Q: The target is a plasmid stabilization system protein from Gemmata, possibly just one domain of it, and the binder is a 91-residue helical minibinder.

Target sequence: MRCTVVWRETALQQLAEIWMGATDRETVNRAVDNVDAELLDDPDQKGEDYFGDRYILNSVIWALYHVVPGDLMVHVLQVGRIGIDRPHERAP

Starting binder sequence: SSEEKRRKAAKILRRIKLAKLVKRYQTERAREDGAEPDPEDLREVLSRVKEHEEDDDVEDILEELIAAADDEEKWEEKYEEAVAELREILQ

Structure prediction before any mutation:
């Protein structure tokens, strides 16, 4: 199942913060590119369950994402630094 | 301010992500089907992207990228402009 990966505004804001504060931006860039690539194929078969969403880890970042199978879409909802950031709870 | 730089960086990152999405779609389509990319198929994918976006600027960005989709040189110009602008923020 080949999907389209879209980053929501919150995830982009979090990525910008991570990128601006990173000591090694090349490692961050590579991790993000790998997340994008990994989510392109069968994203519902990857990662771990997280309250109806899914998350994956890659190098220095984690990504929380939601799969919309009917549209072949993946929404990246949040990103964070592994061991530093934790996912924000979604509004009820 | 630092918050203004973050917000500007996020907008540029969105442009870069959308540009990569357009290029990936074109590259994969040509390789898989052996056919040239069809701009109307790309517009369908991007219309679903717009359906889930809250930022009004996304529509303008997507229209610009769709218009450049058939012209690799124009696409490269738009992509490199975004990358250069991002580097300037982070100096």
């Amino acid at each position: 199942m080949r999907c389209t990966v879209v980053w929501r505004e919150t995830a982009l804001q979090q990525l910008a913060e991570i990128w601006m504060g990173a000591t090694d931006r090349e490692t961050v860039n590579r991790a993000v590119d790998n997340v994008d690539a990994e989510l392109l194929d069968d994203p519902d078969q990857k990662g771990e369950d997280y309250f109806g969403d899914r998350y994956i880890l890659n190098s220095v970042i984690w990504a929380l994402y939601h799969v919309v199978p009917g549209d072949l879409m993946v929404h990246v909802l949040q990103v964070g630094r592994i061991g530093i950031d934790r996912p924000h709870e979604r509004a009820p | 301010s630092s918050e203004e730089k973050r917000r500007k960086a996020a907008k540029i990152l969105r442009r870069i992500k959308l540009a990569k999405l357009v290029k990936r779609y074109q590259t994969e389509r040509a390789r898989e089907d052996g056919a040239e990319p069809d701009p109307e198929d790309l517009r369908e994918v991007l219309s679903r992207v717009k359906e889930h976006e809250e930022d009004d600027d996304v529509e303008d960005i997507l229209e610009e990228l769709i218009a450049a989709a058939d012209d690799e040189e124009k696409w490269e110009e738009k992509y490199e402009e975004a990358v250069a602008e991002l580097r300037e923020i982070l100096q």

Where do they meet?

A: The binder's first helix lies along a helical stretch of the target from Glu9 to Glu17, also reaching Asp33 and Asp36. Its second helix meets the target's strands at Thr4, Val6 and His75, and its fourth rests against target Trp19 and Met20. All structures and binding effects described here are computed by a prediction model, not measured in a laboratory.

Q: What happens on mutating binder arginine 6 to histidine?

A: This is predicted to impair binding severely. Arg6 hydrogen-bonds to target Gln13 and lies against Glu17, whereas the histidine variant has no reliable placement on the target. Histidine is shorter and mostly uncharged, so it probably cannot replace arginine beside these polar residues.

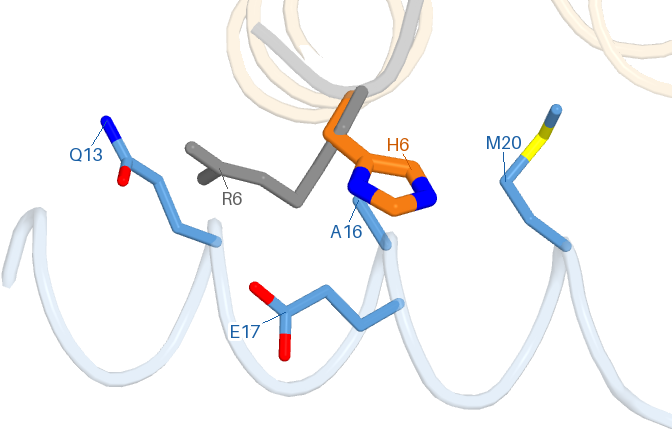
Arginine 6 (old side chain, gray) to histidine (new, orange), with target Gln13, Ala16, Glu17 and Met20 in blue. Each close-up shows one of several predicted models, with close polar atoms joined by dashes; only those that persist from model to model count as bonds in the text.

Q: And binder leucine 86 to aspartate?

A: A large loss of binding is predicted. Leu86, in the fourth helix, rests against target Trp19, and with aspartate the model cannot settle on a binding arrangement. A carboxylate is likely a poor neighbor for that greasy aromatic ring.

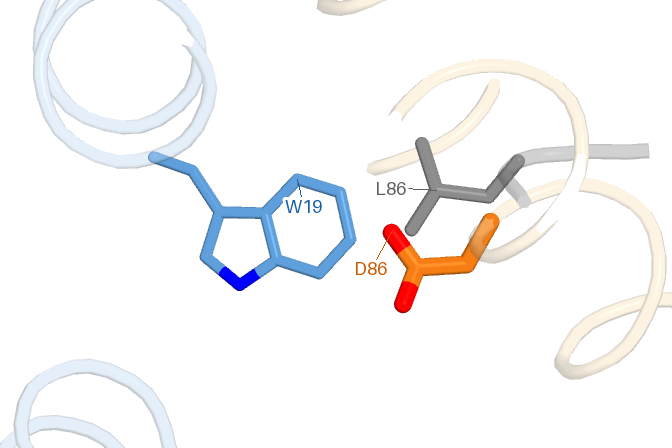
Leucine 86 to aspartate near target Trp19, with the variant overlaid on the parent's pose.

Q: What about valine 45 to lysine, in the binder's second helix?

A: The mutation is predicted to improve binding, and this variant becomes the parent sequence. Val45 touches target Thr4, while Lys45 makes no persistent target contact. The gains appear elsewhere: binder Tyr25 hydrogen-bonds to Thr4, binder His52 hydrogen-bonds to target Asp71, and binder Lys17 meets target Leu12. Replacing the valine may let the helices settle differently, so the benefit looks indirect.

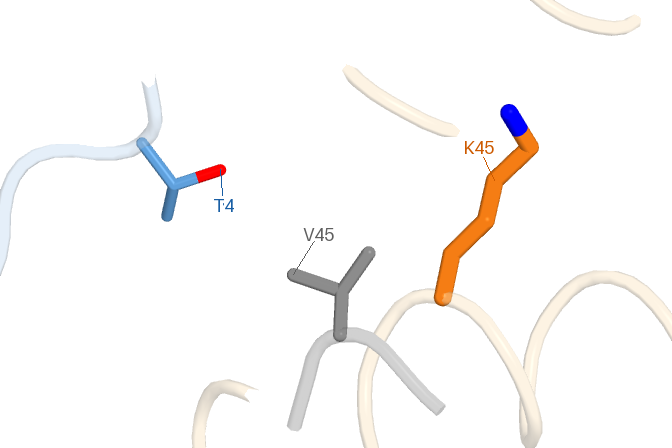
Valine 45 to lysine, shown with target Thr4.

Q: How does binder lysine 5 to phenylalanine fare?

A: It is predicted to impair binding greatly. Lys5, early in the first helix, only grazes target Met20. Phenylalanine finds no lasting partner, and the binder sits differently. Losing so faint a contact does not explain an effect this large.

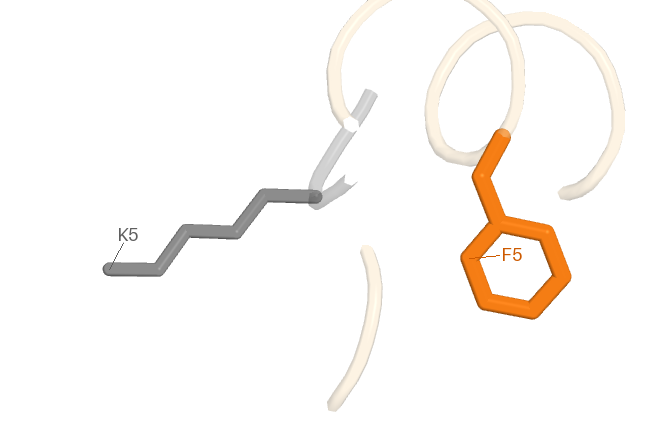
Lysine 5 to phenylalanine, with the old binder overlaid on the new pose and no target residue close enough to draw.

Q: What does binder alanine 10 to tyrosine do?

A: Predicted binding weakens. Ala10 fits against Leu12 and Gln13 on the target helix, but Tyr10 lies on the strand residues Thr4 and Val6, with the binder repositioned. The original spot probably lacks room for a large ring.

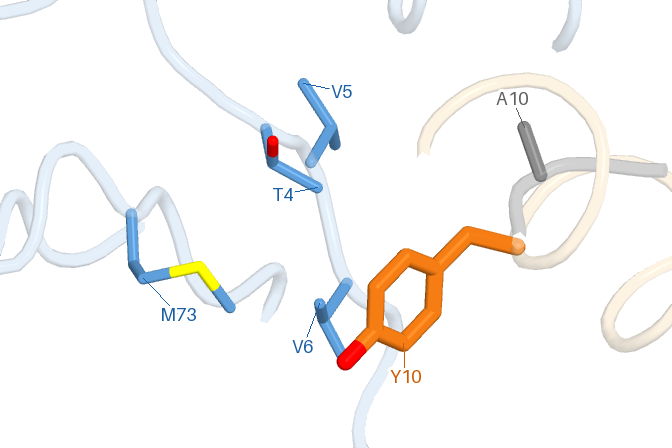
Alanine 10 to tyrosine near target Thr4, Val5, Val6 and Met73, with the old binder overlaid on the new pose.

Q: And tyrosine 25 to threonine, in the binder's first helix?

A: The model predicts that it impairs binding. The hydrogen bond from Tyr25 to target Thr4 disappears, and Thr25 instead touches target Met20 in a different pose. Threonine keeps a hydroxyl group, but presumably holds it too near the backbone to reach the old partner.

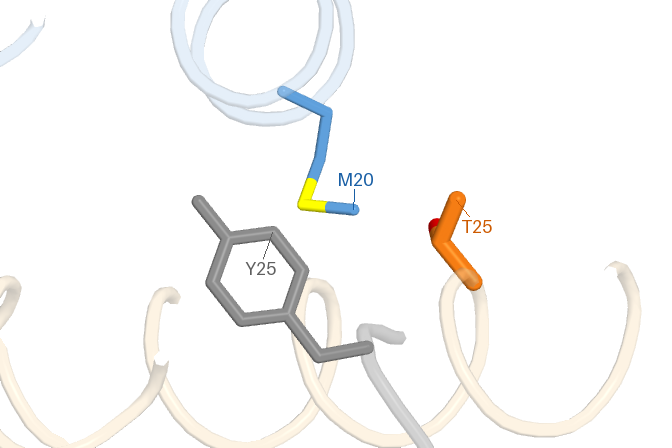
Tyrosine 25 to threonine near target Met20, with the old binder overlaid on the new pose.

Q: What comes of binder leucine 86 to asparagine?

A: Binding is predicted to suffer badly. Asn86 still touches target Trp19, but distant contacts go: binder Arg48 loses its salt bridge to target Asp71 and its contact with Met73, and binder His52 no longer rests on Asp71. Since neutral asparagine and charged aspartate both fare poorly, this position seems to need a hydrophobic side chain.

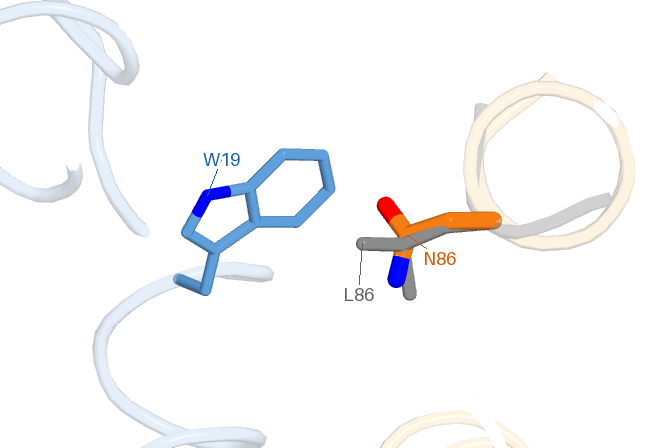
Leucine 86 to asparagine beside target Trp19.

Q: What about its neighbor, binder arginine 87 to lysine?

A: Predicted binding is essentially unchanged, and the parent sequence stays. Arg87 only brushes target Trp19, and lysine has no consistent contact. The exchange preserves a long, positive side chain at a position that seems to contribute little.

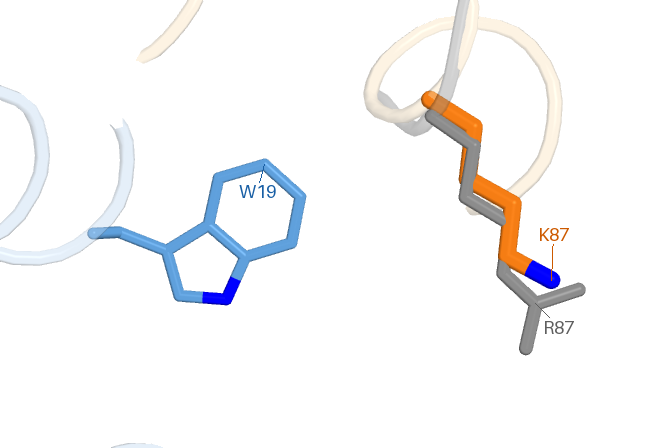
Arginine 87 to lysine, shown with target Trp19.

Q: How about binder arginine 6 to asparagine?

A: It is predicted to impair binding sharply. The parent's Arg6 hydrogen-bonds to target Gln13, and with asparagine no dependable complex emerges. Asparagine and histidine can both form hydrogen bonds, so arginine's reach, its charge near target Glu17, or both probably matter.

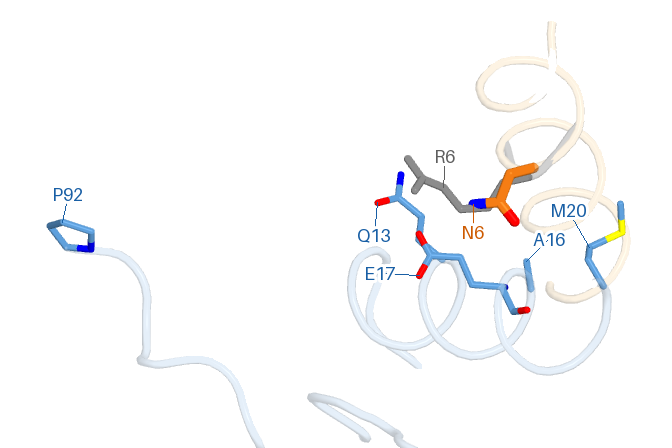
Arginine 6 to asparagine, with target Gln13, Ala16, Glu17, Met20 and Pro92.

Q: And binder glutamate 53 to valine?

A: The prediction is a steep drop in binding. Glu53, in the loop after the second helix, lies against target Val6. Val53 holds no regular contact, and the binder docks differently. A short, branched side chain may lack the reach or alter the loop's shape, though the contacts leave the cause open.

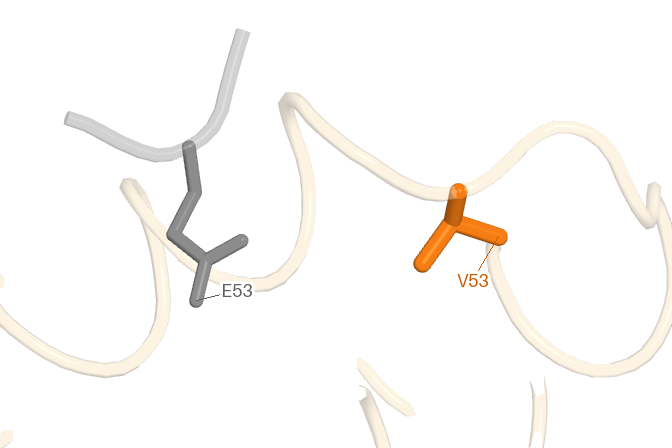
Glutamate 53 to valine, with the old binder overlaid on the new pose and no target residue near enough to show.

Q: What is the effect of binder tyrosine 25 to leucine?

A: Leucine is predicted to impair binding heavily. It cannot make tyrosine's hydrogen bond to target Thr4 and keeps no stable target contact. Binder His52 also loses its hydrogen bonds to target Asp71 and His75. Taken with threonine, this suggests that the position needs both length and a polar tip.

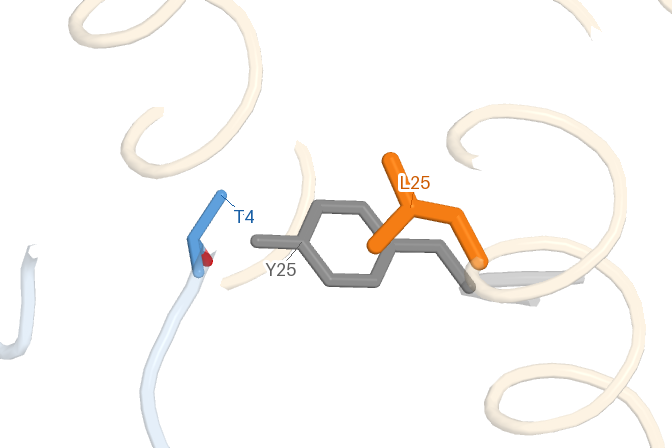
Tyrosine 25 to leucine, shown with target Thr4.

Q: What about leucine 13 to phenylalanine, in the binder's first helix?

A: Binding is predicted to improve, and the mutation joins Lys45 in the parent sequence. Leu13 sits against target Leu15 and Ala16. Phe13 keeps those contacts and extends to target Trp19. The larger, flat ring probably fills this hydrophobic patch more completely.

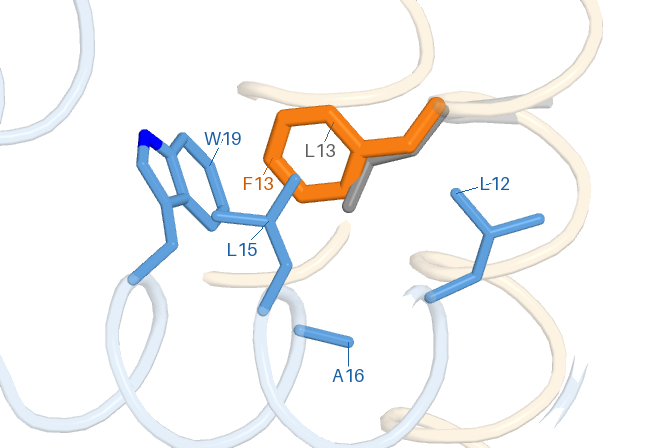
Leucine 13 to phenylalanine, with target Leu12, Leu15, Ala16 and Trp19.

Q: How does binder serine 2 to arginine turn out?

A: It is expected to impair binding. Ser2 scarcely reaches target Met20, whereas the arginine lies against it and forms a salt bridge with target Glu17. Binder Arg6 also gains contact with Met20, and binder Val49 with target Val6. However, binder Lys17 leaves target Leu12, and binder His52 loses hydrogen bonds to target Asp71 and, through the backbone, Arg8. The gains at the helix tip seem to cost more valuable contacts elsewhere.

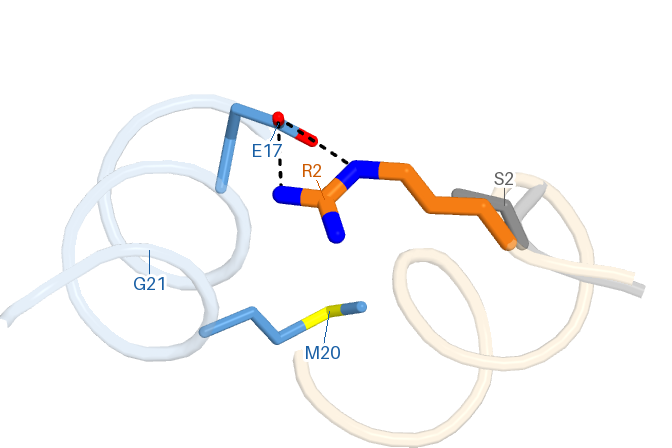
Serine 2 to arginine, with target Glu17, Met20 and Gly21.

Q: And binder phenylalanine 13 to isoleucine?

A: This mutation is predicted to impair binding drastically. Phe13 covers target Leu15, Ala16 and Trp19, but Ile13 has no sustained contact and the pose changes. Leucine, with the same volume, does engage this patch, so shape probably matters: isoleucine branches next to the backbone and may fit poorly.

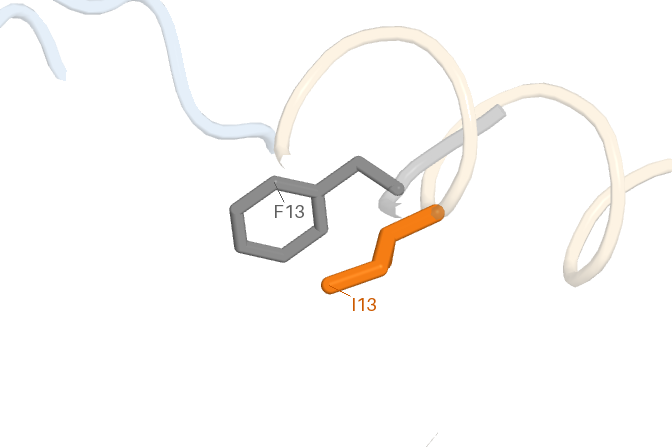
Phenylalanine 13 to isoleucine, with the old binder overlaid on the new pose and no target residue within drawing range.

Q: What does binder lysine 5 to arginine do?

A: It makes no appreciable difference to predicted binding, so it is not carried forward. Arginine rests on target Met20, which lysine only skims, without evident benefit. Given the phenylalanine result, this position appears to prefer a flexible, charged side chain.

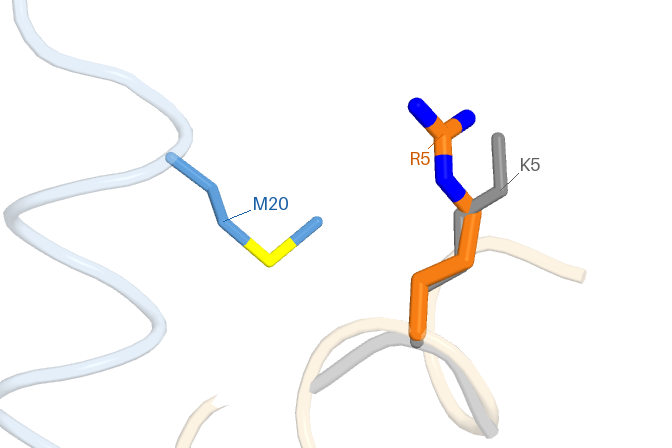
Lysine 5 to arginine beside target Met20.

Q: And binder lysine 17 to leucine?

A: The model predicts a major loss of binding. Lys17 lies against target Trp7 and Leu12 and forms a salt bridge with Asp36, while the leucine variant yields no trustworthy pose. Lysine offers a hydrocarbon stem for the nonpolar residues and a charged tip for the aspartate. Leucine supplies only hydrocarbon, probably leaving Asp36 without a partner.

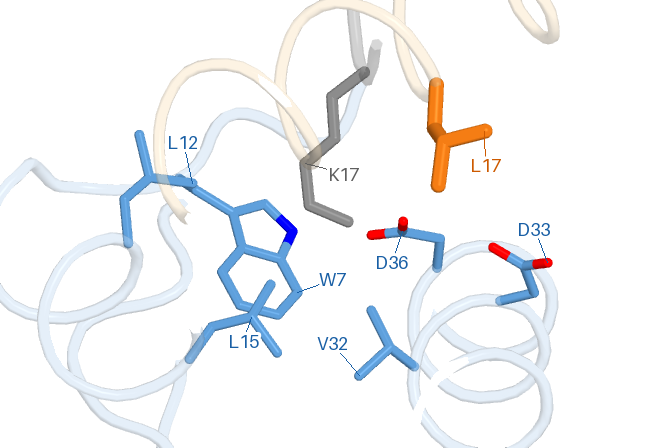
Lysine 17 to leucine, overlaid on the parent's pose, with target Trp7, Leu12, Leu15, Val32, Asp33 and Asp36.

Q: Which design comes out best overall?

A: The one combining valine 45 to lysine with leucine 13 to phenylalanine. It is predicted to bind far better than the starting design, and its interface is modelled with confidence.

Final binder sequence: SSEEKRRKAAKIFRRIKLAKLVKRYQTERAREDGAEPDPEDLREKLSRVKEHEEDDDVEDILEELIAAADDEEKWEEKYEEAVAELREILQ

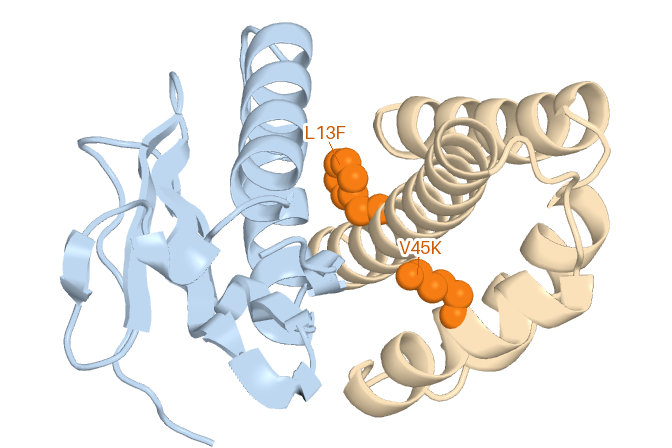
The whole final complex, with the target in pale blue, the binder in pale orange, and the changed side chains Phe13 and Lys45 as orange spheres.

Q: What does this target want from a binder?

A: The predictions favor a first helix that pairs close hydrophobic fit with long polar side chains. Binder position 13 does best with phenylalanine against target Leu15, Ala16 and Trp19, while position 10 favors small alanine beside Leu12 and Gln13. Binder Arg6 reaches target Gln13, Lys17 pairs with Asp36, and Tyr25 offers a hydroxyl to Thr4. Binder Arg14, Lys20 and Glu28 add salt bridges to target Glu9, Asp33 and Arg2, respectively, though no variant tests them.

Elsewhere, the predictions favor hydrophobic leucine at binder position 86 against target Trp19, glutamate at 53, and lysine over valine at 45. Binder His52 is not mutated, but its contacts around target Asp71 grow in one improved variant and shrink in several impaired ones.

They argue against shortening binder residues 6, 17 or 25, and against bulk at 10, isoleucine at 13, phenylalanine at 5, valine at 53 or polar residues at 86. Exchanging lysine and arginine at the peripheral positions 5 and 87 changes little, and an extra salt bridge from binder position 2 is no gain in predicted binding when established contacts are lost with it.